Student: The target is an archaeal metal-dependent transcriptional regulator.

Target sequence: MRRREEEYLEAMYILMKRKKVIRVKDLSKILKVKPPSVIGYLKKLAEKGLIHYEKYEYIFLTDKGLAVAERIYKRHMALKDFLSEILMLPNEVAERDACEMEHVLQDITLKRIVKLTEFIKKHSEKSPQFLGALKEHLIV

Starting minibinder: MLSFEEILKKIEAKAKADYEVEKKIVAIHEANGGKPLKNPELKALNQQEEELFVEAKELAGDNEELIAAYFEAFDKAGQ

Modelled complex:
């Protein structure tokens, strides 16, 4: 269940950045999972050394768990940037597709997407008409 | 036998109390440099907040509107 593990760790990472604390209620809302199931999965993550979890203590990522969470979060942001800025997809579509793609792409595929995004952005700074032409080609 | 409105009021009160408890939790974290720590005060506050949410869930049962009302009242308390 690597994808589920990554989903939990990414959610924890986002909560720490935005709210400073990770709570079962917030994980339950984000992941659309009932609190008893969240608690059960937190115990599994703790057994794997990915989080520190103790009932009525707060929840936090270990160094190992943080490394996984940061990798997935960075993959999400890179994909979102490509889908929204280069493919010019509506924000909701780009977000949903980034969430799906971040767990399944090979690292080389993602690296090429990042480099392609950088190349296109750099070219469009030198030629402002490029994005207009790209938009016209992609959208119809 | 509580009416829907009476249940909603109880849920909203619990969410507001939860916000006040979480505010204390965040303040303690910030006073310690924003790093995780164990201490008896944090443990008691964490337990209190979890109990408030559990109690609200018991009142709401399977009613998704009432569950959403908890989170809406929590967010509104922070405005």
């Amino acid at each position: 269940m690597r994808r589920r593990e990554e989903e939990y760790l990414e959610a924890m990472y986002i909560l720490m950045k935005r709210k400073k604390v990770i709570r079962v209620k917030d994980l339950s809302k984000i992941l659309k999972v009932k609190p008893p199931s969240v608690i059960g999965y937190l115990k599994k993550l703790a057994e794997k050394g990915l989080i520190h979890y103790e009932k009525y203590e707060y929840i936090f990522l270990t160094d190992k768990g943080l490394a996984v969470a940061e990798r997935i979060y960075k993959r999400h942001m890179a994909l979102k940037d490509f889908l929204s800025e280069i493919l010019m997809l509506p924000n909701e579509v780009a977000e949903r597709d980034a969430c799906e793609m971040e767990h399944v792409l090979q690292d080389i595929t993602l690296k090429r997407i990042v480099k392609l995004t950088e190349f296109i952005k750099k070219h469009s700074e030198k030629s402002p008409q490029f994005l207009g032409a790209l938009k016209e080609h992609l959208i119809v | 036998m509580l009416s829907f409105e009476e249940i909603l009021k109880k849920i909203e009160a619990k969410a507001k109390a939860d916000y006040e408890v979480e505010k204390k939790i965040v303040a303690i974290h910030e006073a310690n440099g924003g790093k995780p720590l164990k201490n008896p005060e944090l443990k008691a506050l964490n337990q209190q907040e979890e109990e408030l949410f559990v109690e609200a869930k018991e009142l709401a049962g399977d009613n998704e509107e009432l569950i959403a009302a908890y989170f809406e009242a929590f967010d509104k308390a922070g405005q």

All structures and outcomes here are computed predictions, with no experimental measurement behind them.

Is glutamine in place of the binder's Glu22 a favourable mutation for binding?

Tutor: No, it is predicted to be unfavourable. Glu22, in the first helix, forms salt bridges with the target's Lys19 and Lys25, though it also lies near the target's negative Asp26. Neutral glutamine would ease that repulsion but give up both bridges, which probably matter more. The design has no reliable pose to confirm this.

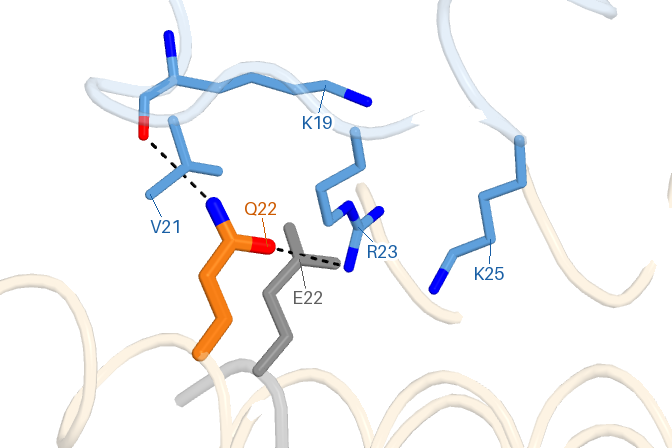
Glutamine (orange) in place of Glu22 (gray), with target residues Lys19, Val21, Arg23 and Lys25 in blue. Each close-up shows one of several predicted models, with close polar atoms joined by dashes; only those that persist from model to model count as bonds in the text.

Student: Does tryptophan in place of Phe71 enhance affinity over the incumbent, our starting design?

Tutor: No, predicted affinity is greatly diminished. Phe71, in the third helix, rests against the target's Lys25 and Lys29, whose long hydrocarbon stems suit an aromatic ring. The larger tryptophan may not fit, though its contacts are uncertain.

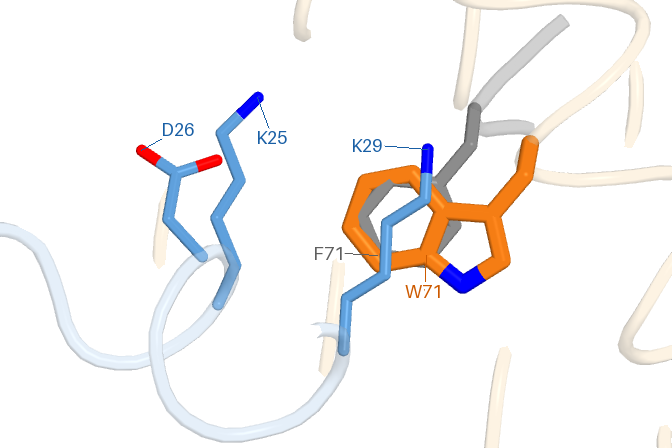
Tryptophan in place of Phe71, with the target's Lys25, Asp26 and Lys29.

Student: With glycine in place of Lys43, is the binder stronger or weaker?

Tutor: Much weaker, by prediction. Lys43, in the second helix, lies against the target's Tyr56 and Glu57. No dependable complex emerges with glycine, which plausibly both removes that packing and loosens the helix.

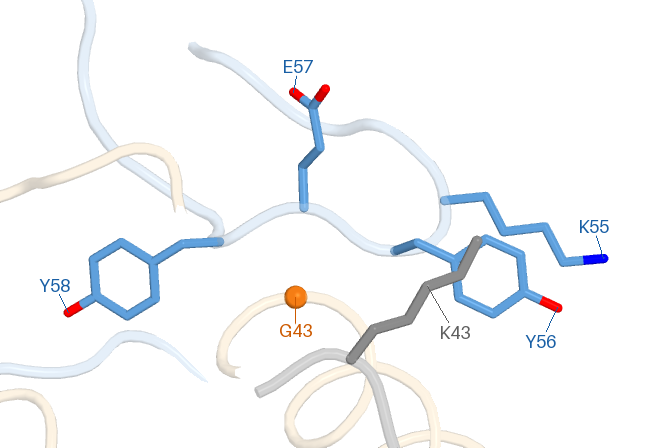
Glycine in place of Lys43, with the target's Tyr56 and Glu57.

Student: Does the design with glutamine in place of Asn46 lose or gain affinity?

Tutor: It is predicted to lose a great deal. From the second helix, Asn46 hydrogen bonds to the target's Arg23 and to the backbone of its Tyr56, while also nestling against that tyrosine. Glutamine keeps the amide but is one carbon longer, so it may overshoot these partners. Its placement remains unresolved.

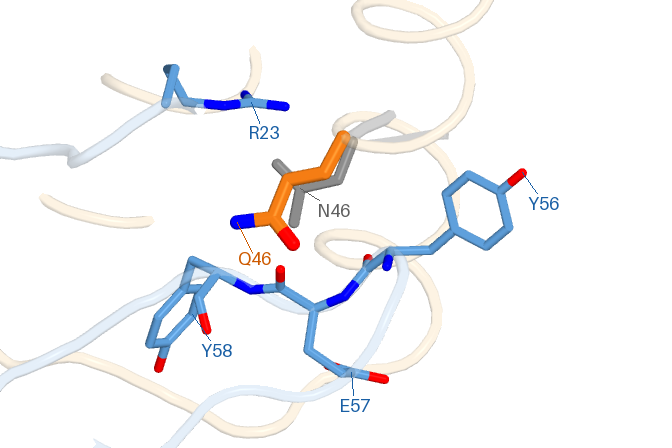
Glutamine in place of Asn46, overlaid on the incumbent's pose, with the target's Arg23 and Tyr56.

Student: Is arginine in place of Glu49 favourable?

Tutor: No, the prediction is strongly unfavourable. Glu49, in the second helix, forms salt bridges with the target's Arg23 and Lys25. The new design lacks a trustworthy pose, but a positive charge facing two others would presumably turn attraction into repulsion.

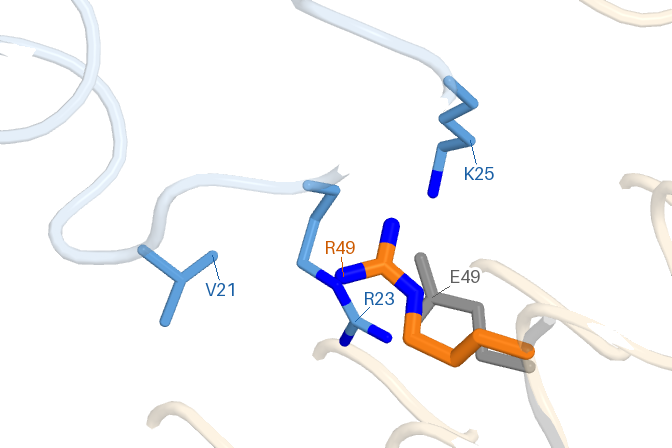
Arginine in place of Glu49, overlaid on the incumbent's pose, with the target's Arg23 and Lys25.

Student: Does aspartate in place of Asn46 enhance affinity?

Tutor: No, computed affinity falls sharply, and the binding geometry is uncertain. Aspartate matches asparagine in size and might seem a good partner for the target's Arg23. However, its side chain cannot donate a hydrogen bond, which the backbone of the target's Tyr56 may require.

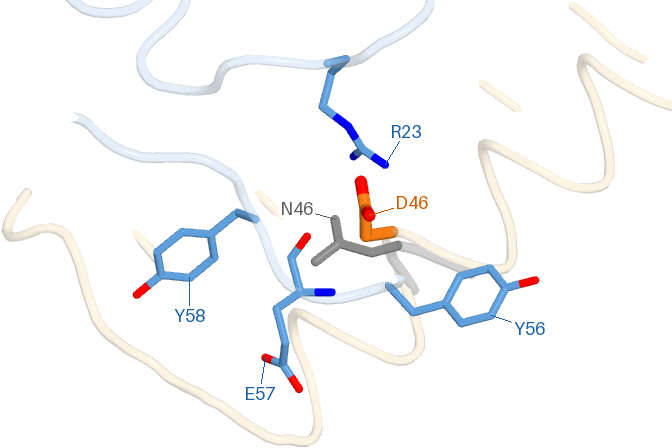
Aspartate in place of Asn46, overlaid on the incumbent's pose, with the target's Arg23 and Tyr56.

Student: Would tyrosine in place of Lys57 make a stronger or weaker binder?

Tutor: Stronger, as modelled, and this design becomes the incumbent. Lys57, late in the second helix, only grazes the target's Pro35, whereas tyrosine settles against both Lys34 and Pro35 of the target. A ring offers proline a broad surface, and removing a positive charge near a lysine may also help.

Elsewhere, binder His29 gains a hydrogen bond to target Tyr58, and binder Asp18 and Phe53 gain packing against target Lys25 and Ser28, respectively. Binder Glu22 loses its bridge to target Lys19.

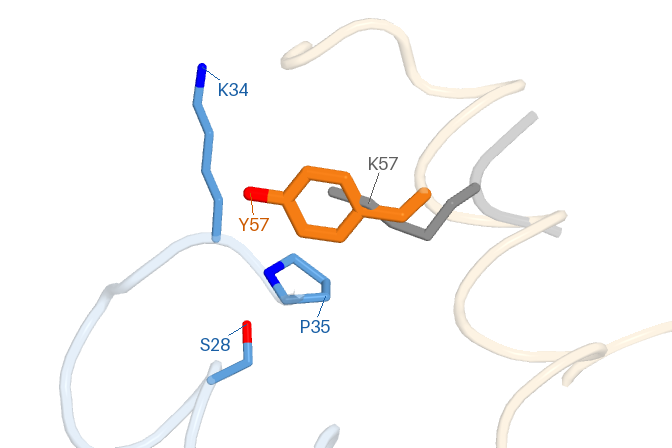
Tyrosine in place of Lys57, with the target's Ser28, Lys34 and Pro35.

Student: With Tyr57 carried forward, does methionine in place of Lys43 lose or gain affinity?

Tutor: It loses predicted affinity. In the incumbent, Lys43 lies along the target's Tyr56 and Glu57 and forms a salt bridge with the latter. Methionine hardly reaches either, and binder Lys38 switches its bridge from target Glu54 to Glu57. Together with the glycine result, this suggests that lysine supplies useful packing and charge.

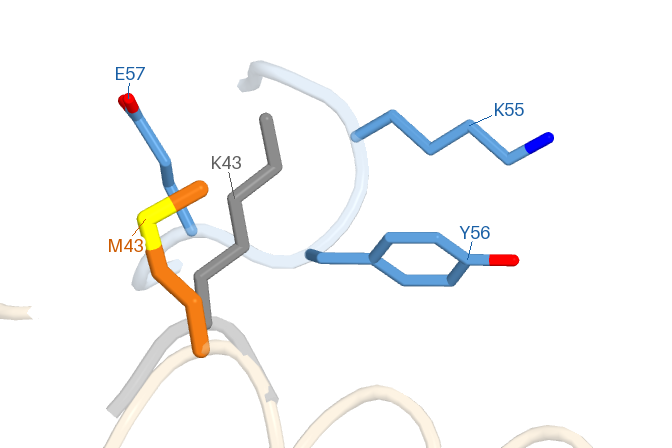
Methionine in place of Lys43, with the target's Tyr56 and Glu57.

Student: Is arginine in place of Lys38 a favourable mutation?

Tutor: It is predicted to be neutral, so lysine stays. This loop residue forms a salt bridge with the target's Glu54 and touches its Glu57. Arginine bridges to both, but an extra ion pair may be worth little where water competes for the charges.

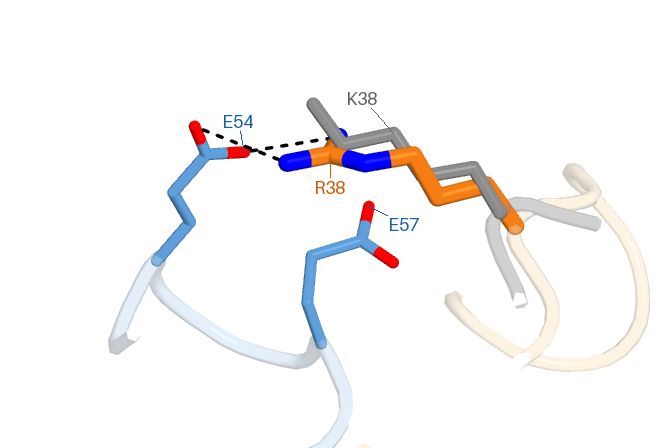
Arginine in place of Lys38, with the target's Glu54 and Glu57.

Student: Does glycine in place of Glu51 enhance affinity over the incumbent?

Tutor: No, expected affinity is comparable, and the mutation is not kept. Glu51, in the second helix, only brushes the target's Tyr56, and glycine makes no lasting contact. Some neighbouring contacts shift, but this side chain seems to contribute little.

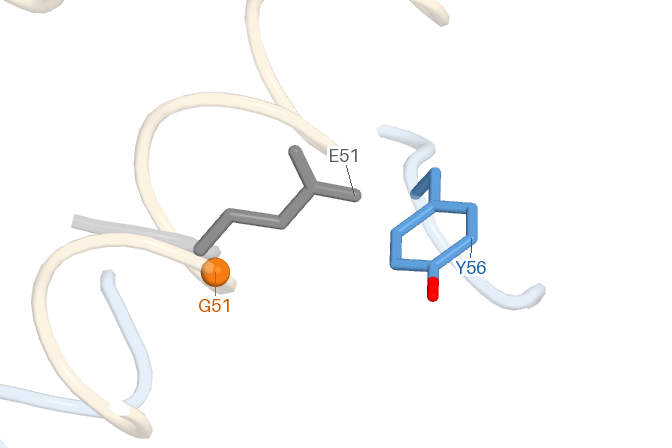
Glycine in place of Glu51, with the target's Tyr56.

Student: With valine in place of Ile25, is binding stronger or weaker?

Tutor: Neither, by prediction, so isoleucine remains. In the first helix, Ile25 skims the target's Val21, while valine skims its Arg23. Trading one marginal contact for another apparently changes little.

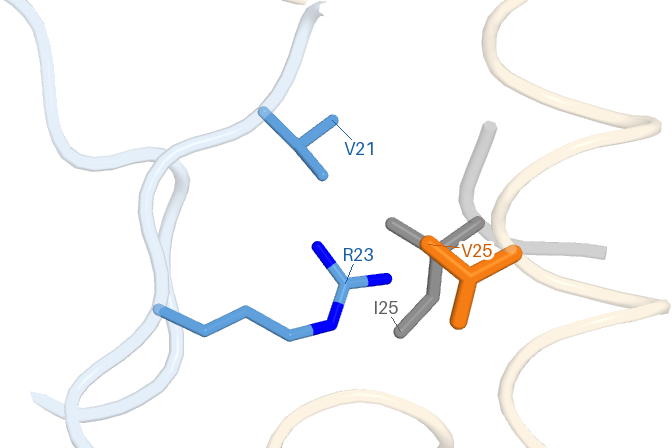
Valine in place of Ile25, with the target's Val21 and Arg23.

Student: Does alanine in place of Leu42 lose or gain affinity?

Tutor: It gains predicted affinity, and Ala42 joins Tyr57 in the new incumbent. Both leucine and alanine at this second-helix position touch the target's Tyr58. With alanine, binder Ile25 also packs against that tyrosine and makes a backbone hydrogen bond to it, and binder Glu22 recovers its bridge to target Lys19.

In exchange, binder His29 loses its hydrogen bond to target Tyr58, and binder Glu49 loses packing against target Arg23. The smaller side chain may let the target's tyrosine sit more snugly against the binder.

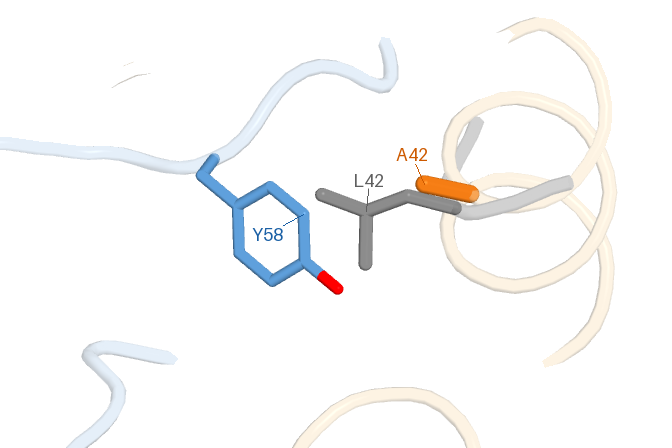
Alanine in place of Leu42, with the target's Tyr58.

Student: Is histidine in place of Glu49 favourable?

Tutor: No, it is modelled as unfavourable. Histidine touches the target's Arg23 and Lys25 but lacks glutamate's salt bridges to them. The bridges from binder Asp18 to target Lys25 and from binder Glu22 to target Lys19 also disappear. As with arginine here, the likely problem is the missing negative charge.

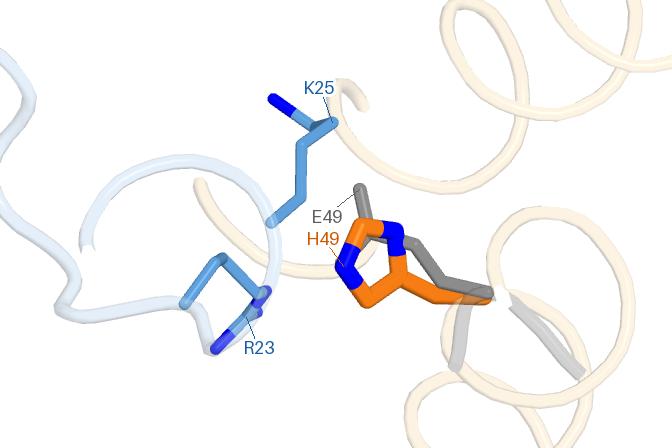
Histidine in place of Glu49, with the target's Arg23 and Lys25.

Student: Does glutamate in place of Asp62 enhance affinity?

Tutor: No, computed affinity is comparable, and aspartate stays. Asp62, in a loop, forms a salt bridge with the target's Lys34, while glutamate finds no consistent partner. That bridge therefore looks dispensable.

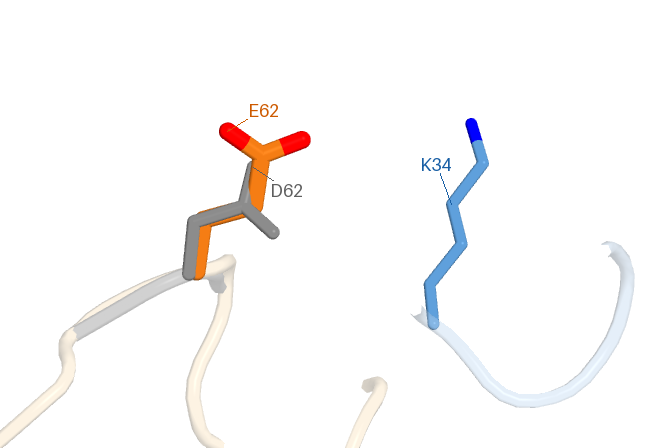
Glutamate in place of Asp62, with the target's Lys34.

Student: Would histidine in place of Phe53 give a stronger or weaker binder?

Tutor: Weaker, the predictions say. Phe53, in the second helix, spans the target's Lys25, Ser28 and Pro35. Histidine keeps only the Lys25 contact, and binder Ile25 also loses its packing against target Arg23. The smaller, more polar ring probably covers this patch less well.

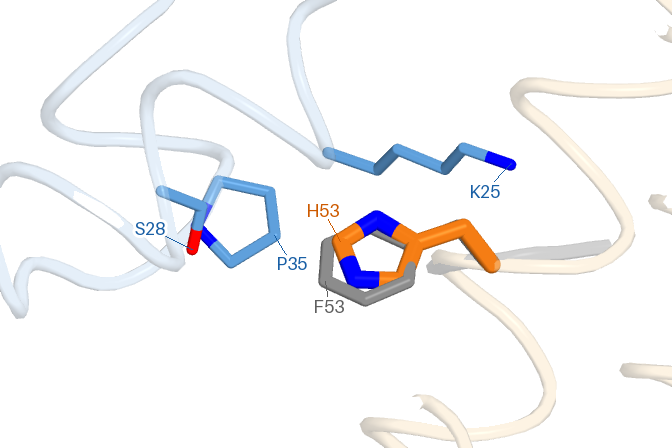
Histidine in place of Phe53, with the target's Lys25, Ser28 and Pro35.

Student: Does aspartate in place of Glu30 lose or gain affinity?

Tutor: Neither gain nor loss is predicted, so the incumbent stands. Glu30, in the first helix, leans on the target's Lys20. Aspartate keeps that contact and adds a salt bridge, yet once again an extra ion pair brings no evident benefit.

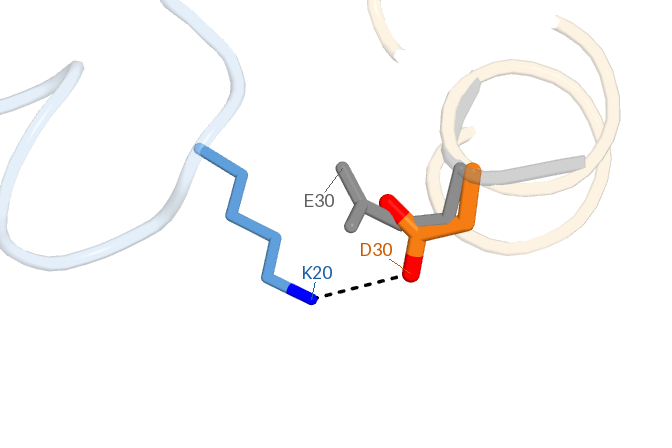
Aspartate in place of Glu30, with the target's Lys20.

Student: Is arginine in place of Glu50 favourable?

Tutor: It comes out neutral in the predictions and is not carried forward. Glu50, in the second helix, rests on the target's Tyr56, and arginine additionally reaches the target's Val24 and Ile39. The contacts do not explain why this wider reach earns nothing.

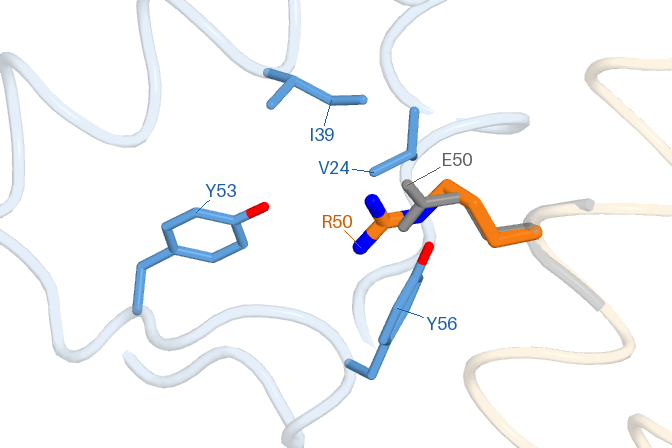
Arginine in place of Glu50, with the target's Val24, Ile39, Tyr53 and Tyr56.

Student: Does glutamate in place of Asn46 enhance affinity over the incumbent?

Tutor: No, predicted affinity is greatly diminished. Glutamate forms a salt bridge with the target's Arg23 and touches its Tyr56, Glu57 and Tyr58, but asparagine's hydrogen bond to the Tyr56 backbone is gone. Binder Ile25 and Lys43 also lose packing against target Arg23 and Glu57, respectively. Taken together, glutamine, aspartate and glutamate suggest that this site needs both a short side chain and a neutral amide.

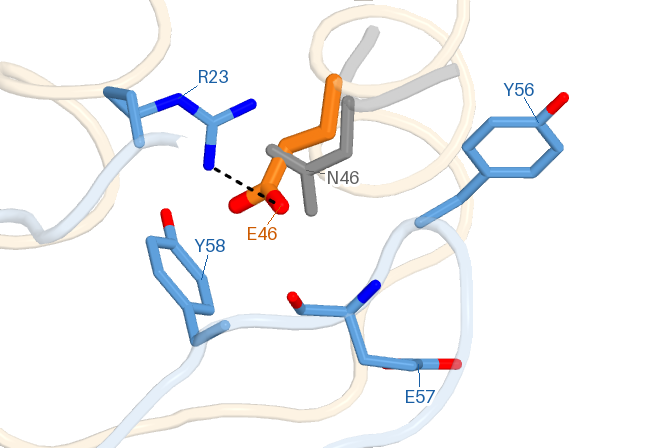
Glutamate in place of Asn46, with the target's Arg23, Tyr56, Glu57 and Tyr58.

Student: Which design is best overall?

Tutor: The one with tyrosine in place of Lys57 and alanine in place of Leu42. It is predicted to bind far better than the starting design, and its interface is modelled with confidence.

Final sequence: MLSFEEILKKIEAKAKADYEVEKKIVAIHEANGGKPLKNPEAKALNQQEEELFVEAYELAGDNEELIAAYFEAFDKAGQ

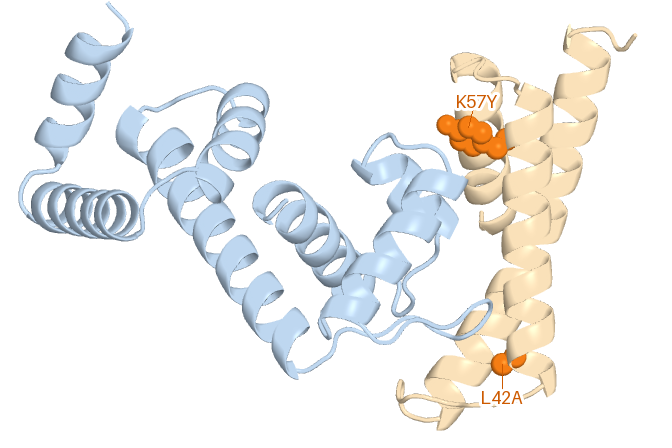
The final complex, with the target pale blue, the binder pale orange, and the binder's Ala42 and Tyr57 side chains as orange spheres.

Student: What does this target want from a binder?

Tutor: The predictions favour acidic side chains at binder positions 22 and 49, facing the target's basic patch of Lys19, Arg23 and Lys25. Along the target's loop from Tyr56 to Tyr58, they favour a binder with asparagine at 46 for precise hydrogen bonding, lysine at 43 for packing and charge, and a small alanine at 42. Aromatic rings complete the interface: binder Phe53 and Tyr57 around target Pro35, and binder Phe71 against target Lys25 and Lys29.

In the binder, they argue against removing the charges at 22, 43 or 49, enlarging Phe71 to tryptophan, putting histidine at 53, or replacing Asn46 even with a close relative. Positions 25, 30, 38, 50, 51 and 62 tolerate the mutations tried, but the added salt bridges and wider contacts among them bring no predicted gain.